The target is a MarR family transcriptional regulator from Chlorobiaceae.

Target sequence: MDSQAYTVKGLLGHELGVTSGVLRKVFASRIREHAKGISPEQLAVLVRLSSGEGFHQNEIAEYVLKDDATITRILDSLEEKGLAGRKRSVEDRRSNIAFITPEGRSLVERVFPLIVDLHKELVSGIDPLDVARVVTILGLVRNNALGLN

Starting binder sequence: SGPLAQEVQVGGIRVRVFQLSETRYLAKIRLRVDGKIYDYQAQLTKEEYEKVKEMIQLMNEAGAKGDEGFAFLIFLNVLLIVEEAMERERRQ

All structures and binding outcomes described here are computed predictions, and none comes from an experiment.

## Mutant 1: E54Y

What happens when Glu54, in the binder's first helix, becomes tyrosine? The starting design, which is the first parent, has no reliable placement on the target, so no contacts can be assigned to this glutamate.

The mutant ranks worse, and Glu54 stays. The mutation trades a negative charge for a bulky aromatic ring, but with the mutant's placement also uncertain, contacts cannot explain the result.

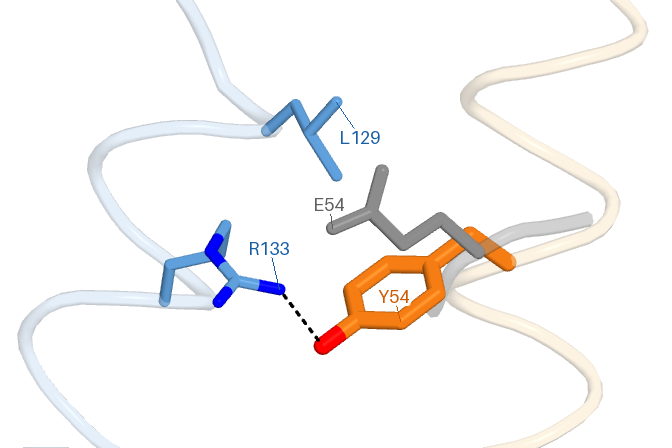
E54Y is shown near target Leu129 and Arg133, with the old side chain in gray, the new one in orange and the target's residues in blue. Each close-up shows one of several predicted models, with close polar atoms joined by dashes; the description keeps to bonds found in a majority of the models.

## Mutant 2: K51N

How does the binder fare with a short, neutral asparagine in place of Lys51? This lysine also sits in helix 1, and its partners in the parent are likewise unknown.

The calculation disfavors the mutation, so it is dropped. The binder still finds no definite position. Lysine's length or charge may matter, though neither model shows how.

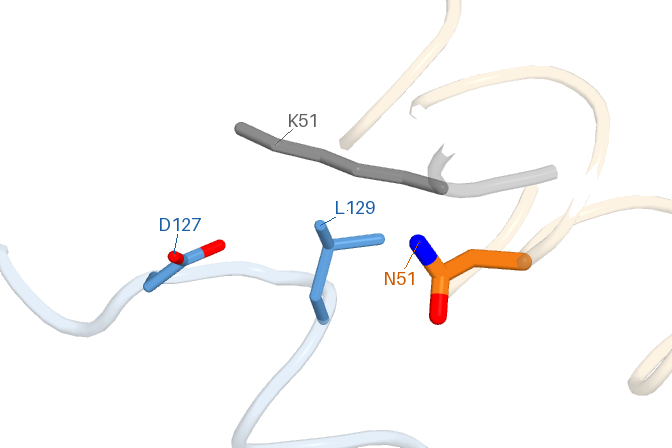
K51N is shown with target Asp127 and Leu129.

## Mutant 3: F70S

What follows from replacing Phe70, in binder helix 2, with serine? The parent's placement is too uncertain to say what the ring touches.

Predicted affinity increases, and F70S is carried forward in a new parent. The binder now takes a well-defined position, with Ser70 just grazing target Val135 and Arg142. Since serine contributes so little contact, the gain probably comes from removing a large hydrophobic ring that fits poorly here.

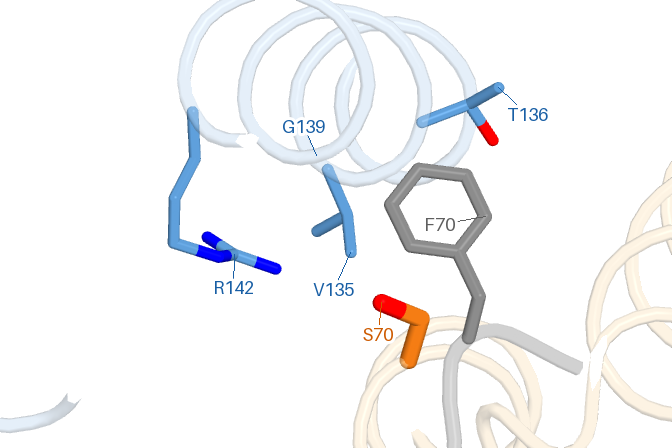
F70S is shown with target Val135, Thr136, Gly139 and Arg142.

## Mutant 4: I74S

What does serine do one turn further along helix 2, in place of Ile74? In the parent, this isoleucine rests against target Ala132 and Val135.

This mutant ranks far worse, and Ile74 is retained. The binder can no longer be placed with confidence. Alanine and valine offer a nonpolar surface, which a small hydroxyl-bearing side chain is probably too short and too polar to cover.

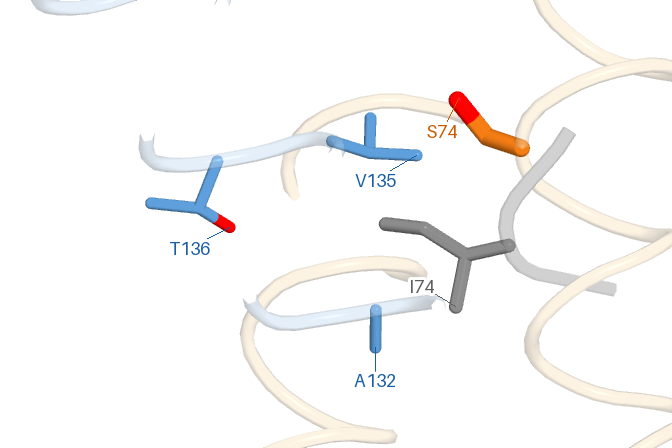
I74S is shown with target Ala132, Val135 and Thr136.

## Mutant 5: E83A

What is the effect of trimming Glu83 to alanine? From binder helix 2, the glutamate forms a salt bridge with target Lys120.

The mutation is expected to hurt binding and is not kept. Ala83 makes no lasting contact with the target. It has neither the reach nor the charge to pair with the lysine, so the missing salt bridge is the likely cost.

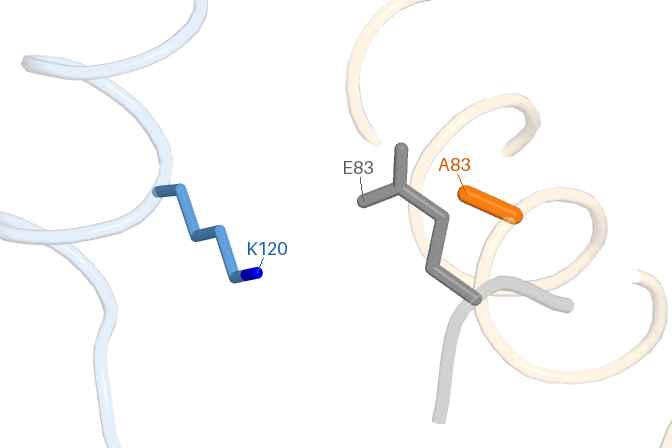
E83A is shown with target Lys120.

## Mutant 6: K51R

How does arginine compare with lysine at binder position 51? In the current parent, Lys51 lies against target Asp127 and Leu129 and forms a salt bridge with the aspartate.

The modelled interface deteriorates, so lysine stays. Arg51 keeps the salt bridge but loses the packing against both residues. Taken with K51N, this suggests that the site favors a positive charge combined with lysine's slender, flexible chain.

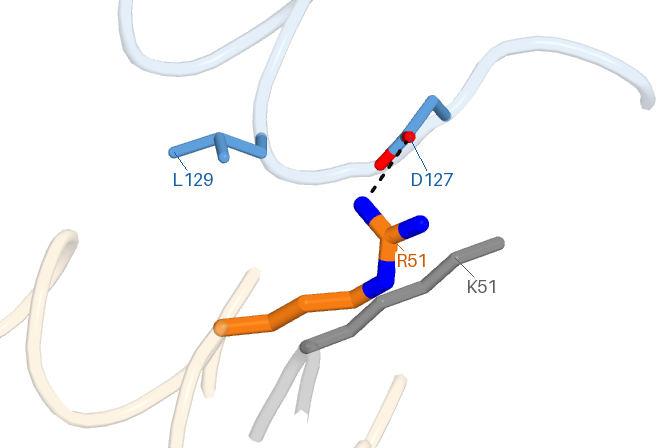
K51R is shown with target Asp127 and Leu129.

## Mutant 7: F72Y

What changes when Phe72 gains a hydroxyl and becomes tyrosine? This ring on binder helix 2 packs against target Phe112.

Predicted affinity decreases, and the parent stands. Tyr72 has no steady partner on the target. Elsewhere, binder Leu76 leaves target His119, and binder Asp34 loses both its salt bridge to target Arg105 and its proximity to the like-charged Glu109. The hydroxyl may be hard to bury, shifting the binder enough to disturb other sites.

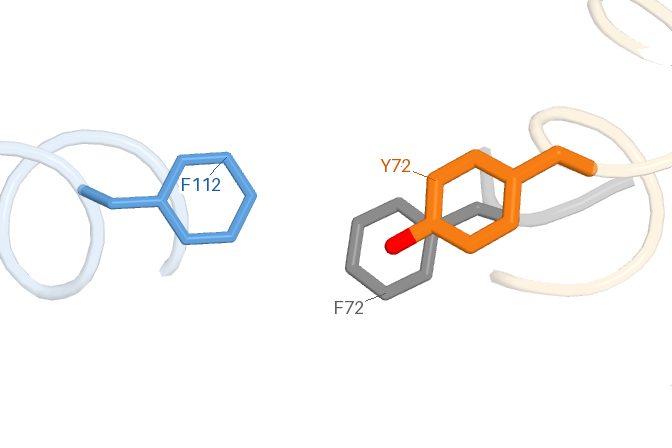
F72Y is shown with target Phe112.

## Mutant 8: N77W

How does the interface respond to tryptophan in place of Asn77? This asparagine in binder helix 2 hydrogen-bonds to target His119 and nestles against Pro128 and Val131.

The calculation strongly disfavors the mutant, and Asn77 remains. No dependable binding arrangement emerges. The large indole probably cannot fit the space that asparagine occupies, nor reproduce the geometry of its hydrogen bond.

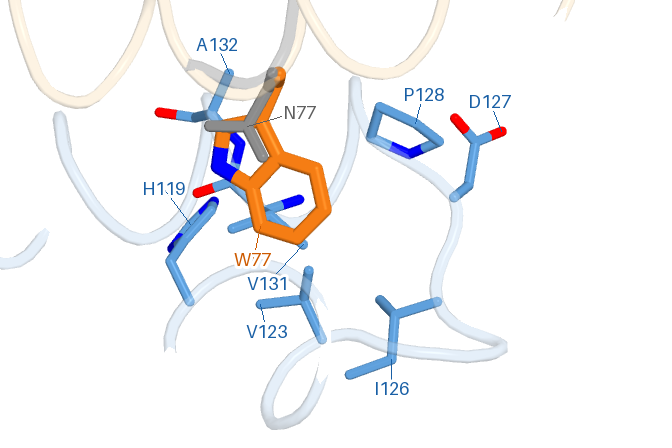
N77W, laid onto the parent's pose, is shown with target residues including His119, Val123, Pro128 and Val131.

## Mutant 9: G35S

What happens if Gly35, in a binder loop, becomes serine? The glycine has no consistent contact with the target.

The modelled interface improves, and G35S joins F70S in the parent. Ser35 hydrogen-bonds to target Glu109, while nearby binder Val33 gains packing against target Phe112. A carboxylate is a good hydrogen-bond acceptor, and the new link plausibly steadies the loop and the strand leading into it.

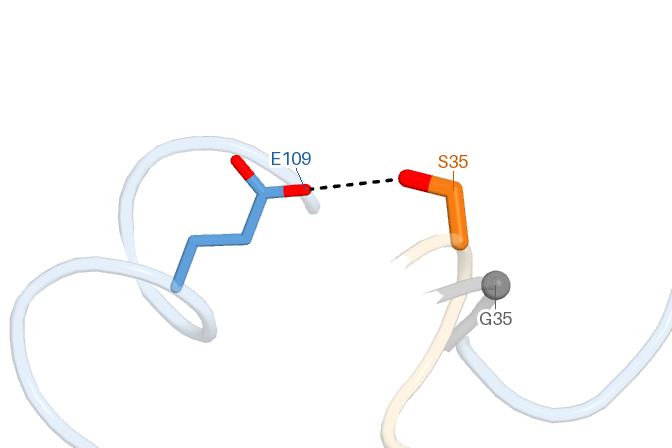
G35S is shown with target Glu109, with the previous binder laid onto the new pose.

## Mutant 10: L80F

What comes of exchanging Leu80 for the larger phenylalanine? The leucine, in binder helix 2, touches target Lys120 and Pro128.

Predicted affinity decreases sharply, so the mutation is set aside. Phe80 still meets Pro128 but loses Lys120. Farther away, binder Leu31 and Val33 part from target Phe112, and binder Asp34 stops packing against target Arg105. The rigid ring may act as a wedge, tilting the binder away from that patch.

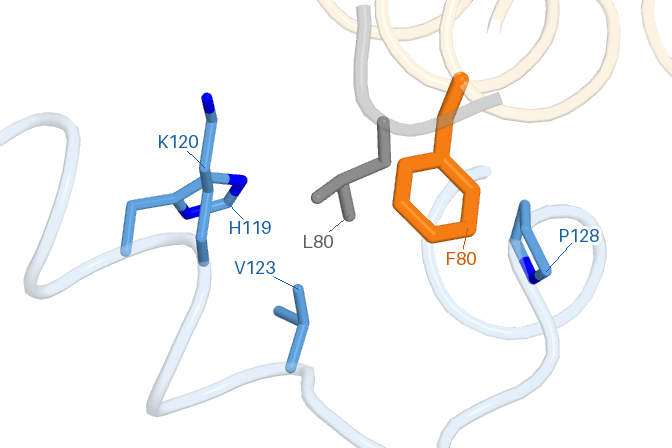
L80F is shown with target His119, Lys120, Val123 and Pro128.

## Mutant 11: L76T

How does threonine perform in place of Leu76? In the parent, this leucine on binder helix 2 leans on target His119.

The mutant ranks far below the parent, which keeps its leucine. The binder's position on the target becomes uncertain. Threonine is shorter, more polar and less suited to a helix, so it may both lose the histidine contact and weaken helix 2.

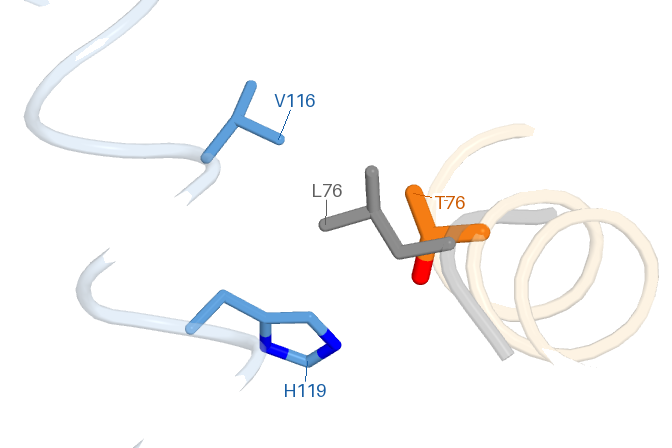
L76T is shown with target Val116 and His119.

## Mutant 12: M55L

What results when Met55 becomes leucine, a hydrophobic residue of similar size? From binder helix 1, the methionine reaches target Leu129 and Ala132.

The modelled interface deteriorates greatly, and Met55 is kept. The mutant has no trustworthy placement from which to read contacts. Because both residues are nonpolar, shape is the likelier cause: leucine's forked tip may fit poorly where methionine can bend.

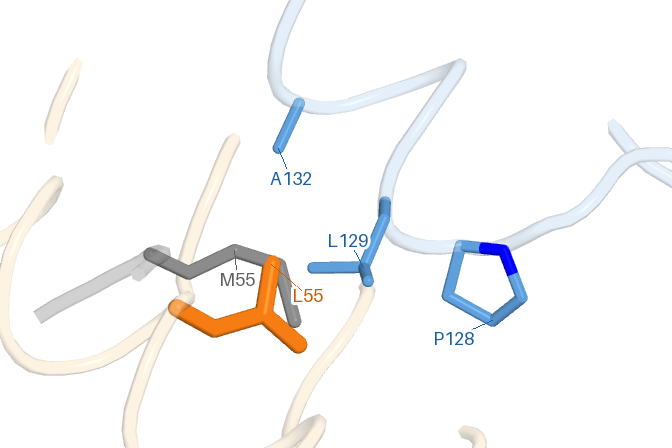
M55L is shown with target Pro128, Leu129 and Ala132.

## Mutant 13: D34A

What is the balance when Asp34, in the binder loop, becomes alanine? The aspartate touches target Ser50 and Arg105 and forms a salt bridge with the arginine, while also lying near the negative charge of target Glu109.

The mutant ranks far better and becomes the parent, adding D34A to F70S and G35S. Ala34 packs against Arg105 and Glu109. Relief of charge repulsion probably outweighs the lost salt bridge, letting the loop settle against the target helix.

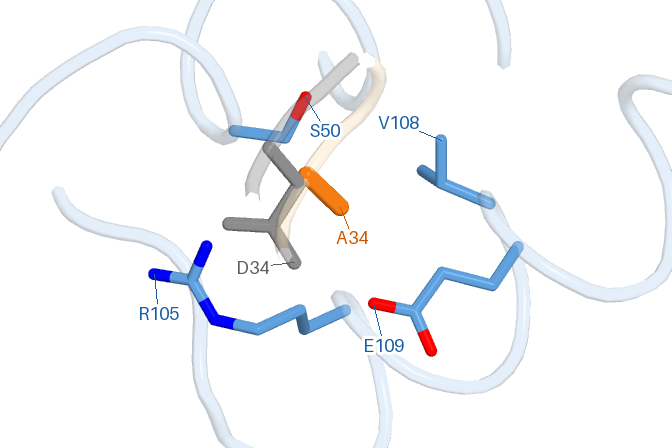
D34A is shown with target Ser50, Arg105, Val108 and Glu109.

## Mutant 14: M55I

How does isoleucine fare at binder position 55? In the new parent, Met55 contacts target Pro128, Leu129 and Ala132.

Predicted affinity is about the same, and methionine stays. Ile55 holds Leu129 and Ala132 but not Pro128. Binder Leu58 gains target Arg133 and Thr136, while binder Lys51 and Ile74 lose their packing on Leu129 and Ala132, respectively. These shifts may cancel out. Isoleucine could fit better than leucine, although M55L is made in a different parent, so shape need not be the whole explanation.

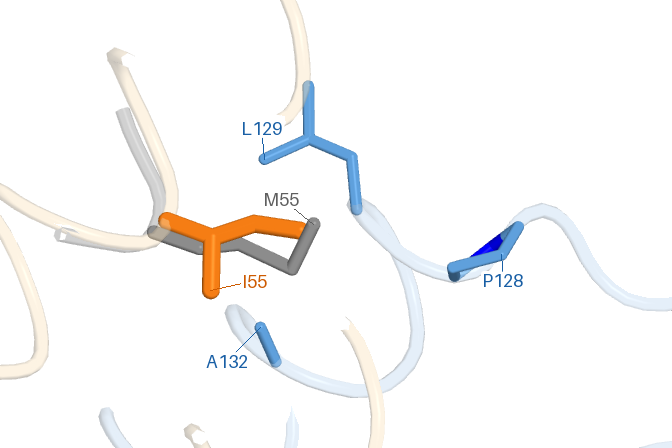
M55I is shown with target Pro128, Leu129 and Ala132.

## Mutant 15: E68D

What does shortening Glu68 to aspartate do? Near the start of binder helix 2, the glutamate forms a salt bridge with target Arg48 and lies against Tyr63.

The calculation has no clear preference, so the parent is unchanged. Asp68 keeps the tyrosine contact without the salt bridge. That charge pair may contribute little, as often happens when water competes for both partners.

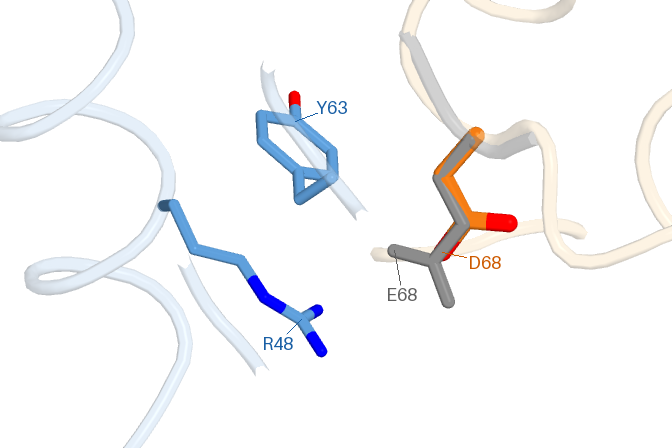
E68D is shown with target Arg48 and Tyr63.

## Mutant 16: L73H

What happens with histidine in place of Leu73? This leucine in binder helix 2 sits against target Val135.

The two designs rank about level, and Leu73 is retained. His73 touches the same valine. The position may be exposed enough for a more polar ring to supply the packing while its nitrogens stay in water.

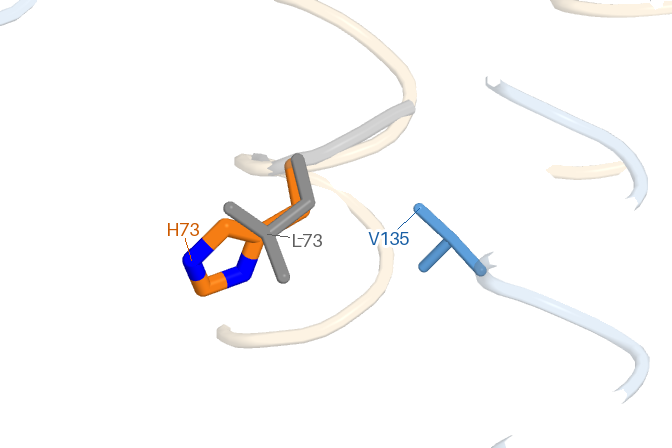
L73H is shown with target Val135.

## Mutant 17: L80I

How does Leu80 compare with its isomer, isoleucine? The binder's leucine now packs against target His119, Lys120 and Pro128.

The mutation is expected to make little difference and is not carried forward. Ile80 keeps Lys120 and Pro128 but loses His119, while binder Leu58 gains target Thr136. Alongside L80F, this suggests that the site accepts different branching more readily than aromatic bulk.

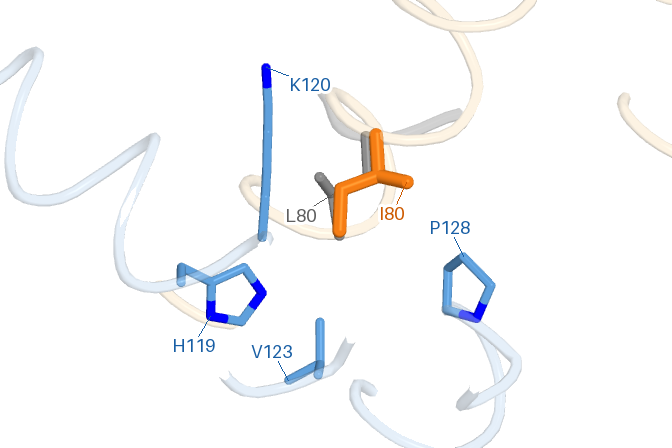
L80I is shown with target His119, Lys120, Val123 and Pro128.

## The best-ranked design and what the predictions favor

The best design overall is mutant 13, which carries F70S, G35S and D34A and ranks far better than the starting binder.

Final binder sequence: SGPLAQEVQVGGIRVRVFQLSETRYLAKIRLRVASKIYDYQAQLTKEEYEKVKEMIQLMNEAGAKGDEGSAFLIFLNVLLIVEEAMERERRQ

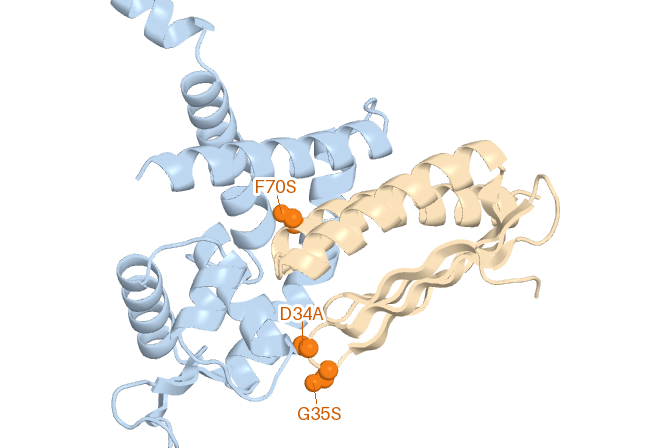
The whole final complex is shown with the target in pale blue, the binder in pale orange and the side chains changed by D34A, G35S and F70S as orange spheres.

The predictions favor a binder whose second helix presents a closely fitted, mostly nonpolar face. That means Phe72 against target Phe112, Ile74 against target Ala132 and Val135, Leu76 against target His119, and leucine or isoleucine at position 80 against target Lys120 and Pro128. Within this face, the compact Asn77 supplies a hydrogen bond to His119. Small polar residues at 74 or 76 and large aromatics at 77 or 80 are strongly disfavored, and tyrosine at 72 also ranks worse. Position 70 does better with serine than phenylalanine, while 73 tolerates histidine.

On binder helix 1, the calculation favors methionine at 55 against target Leu129 and Ala132, with isoleucine comparable and leucine best avoided. It also favors keeping the binder's Lys51, Glu54 and, on helix 2, Glu83, which pair with target Asp127, Arg133 and Lys120, respectively, in the final model. The salt bridge from binder Glu68 to target Arg48 appears dispensable.

In the binder loop facing target Arg105 and Glu109, the predictions favor a small, neutral side chain at 34 and a small hydrogen-bond donor at 35. A negative charge close to Glu109 is best avoided, even when it can form a salt bridge with Arg105.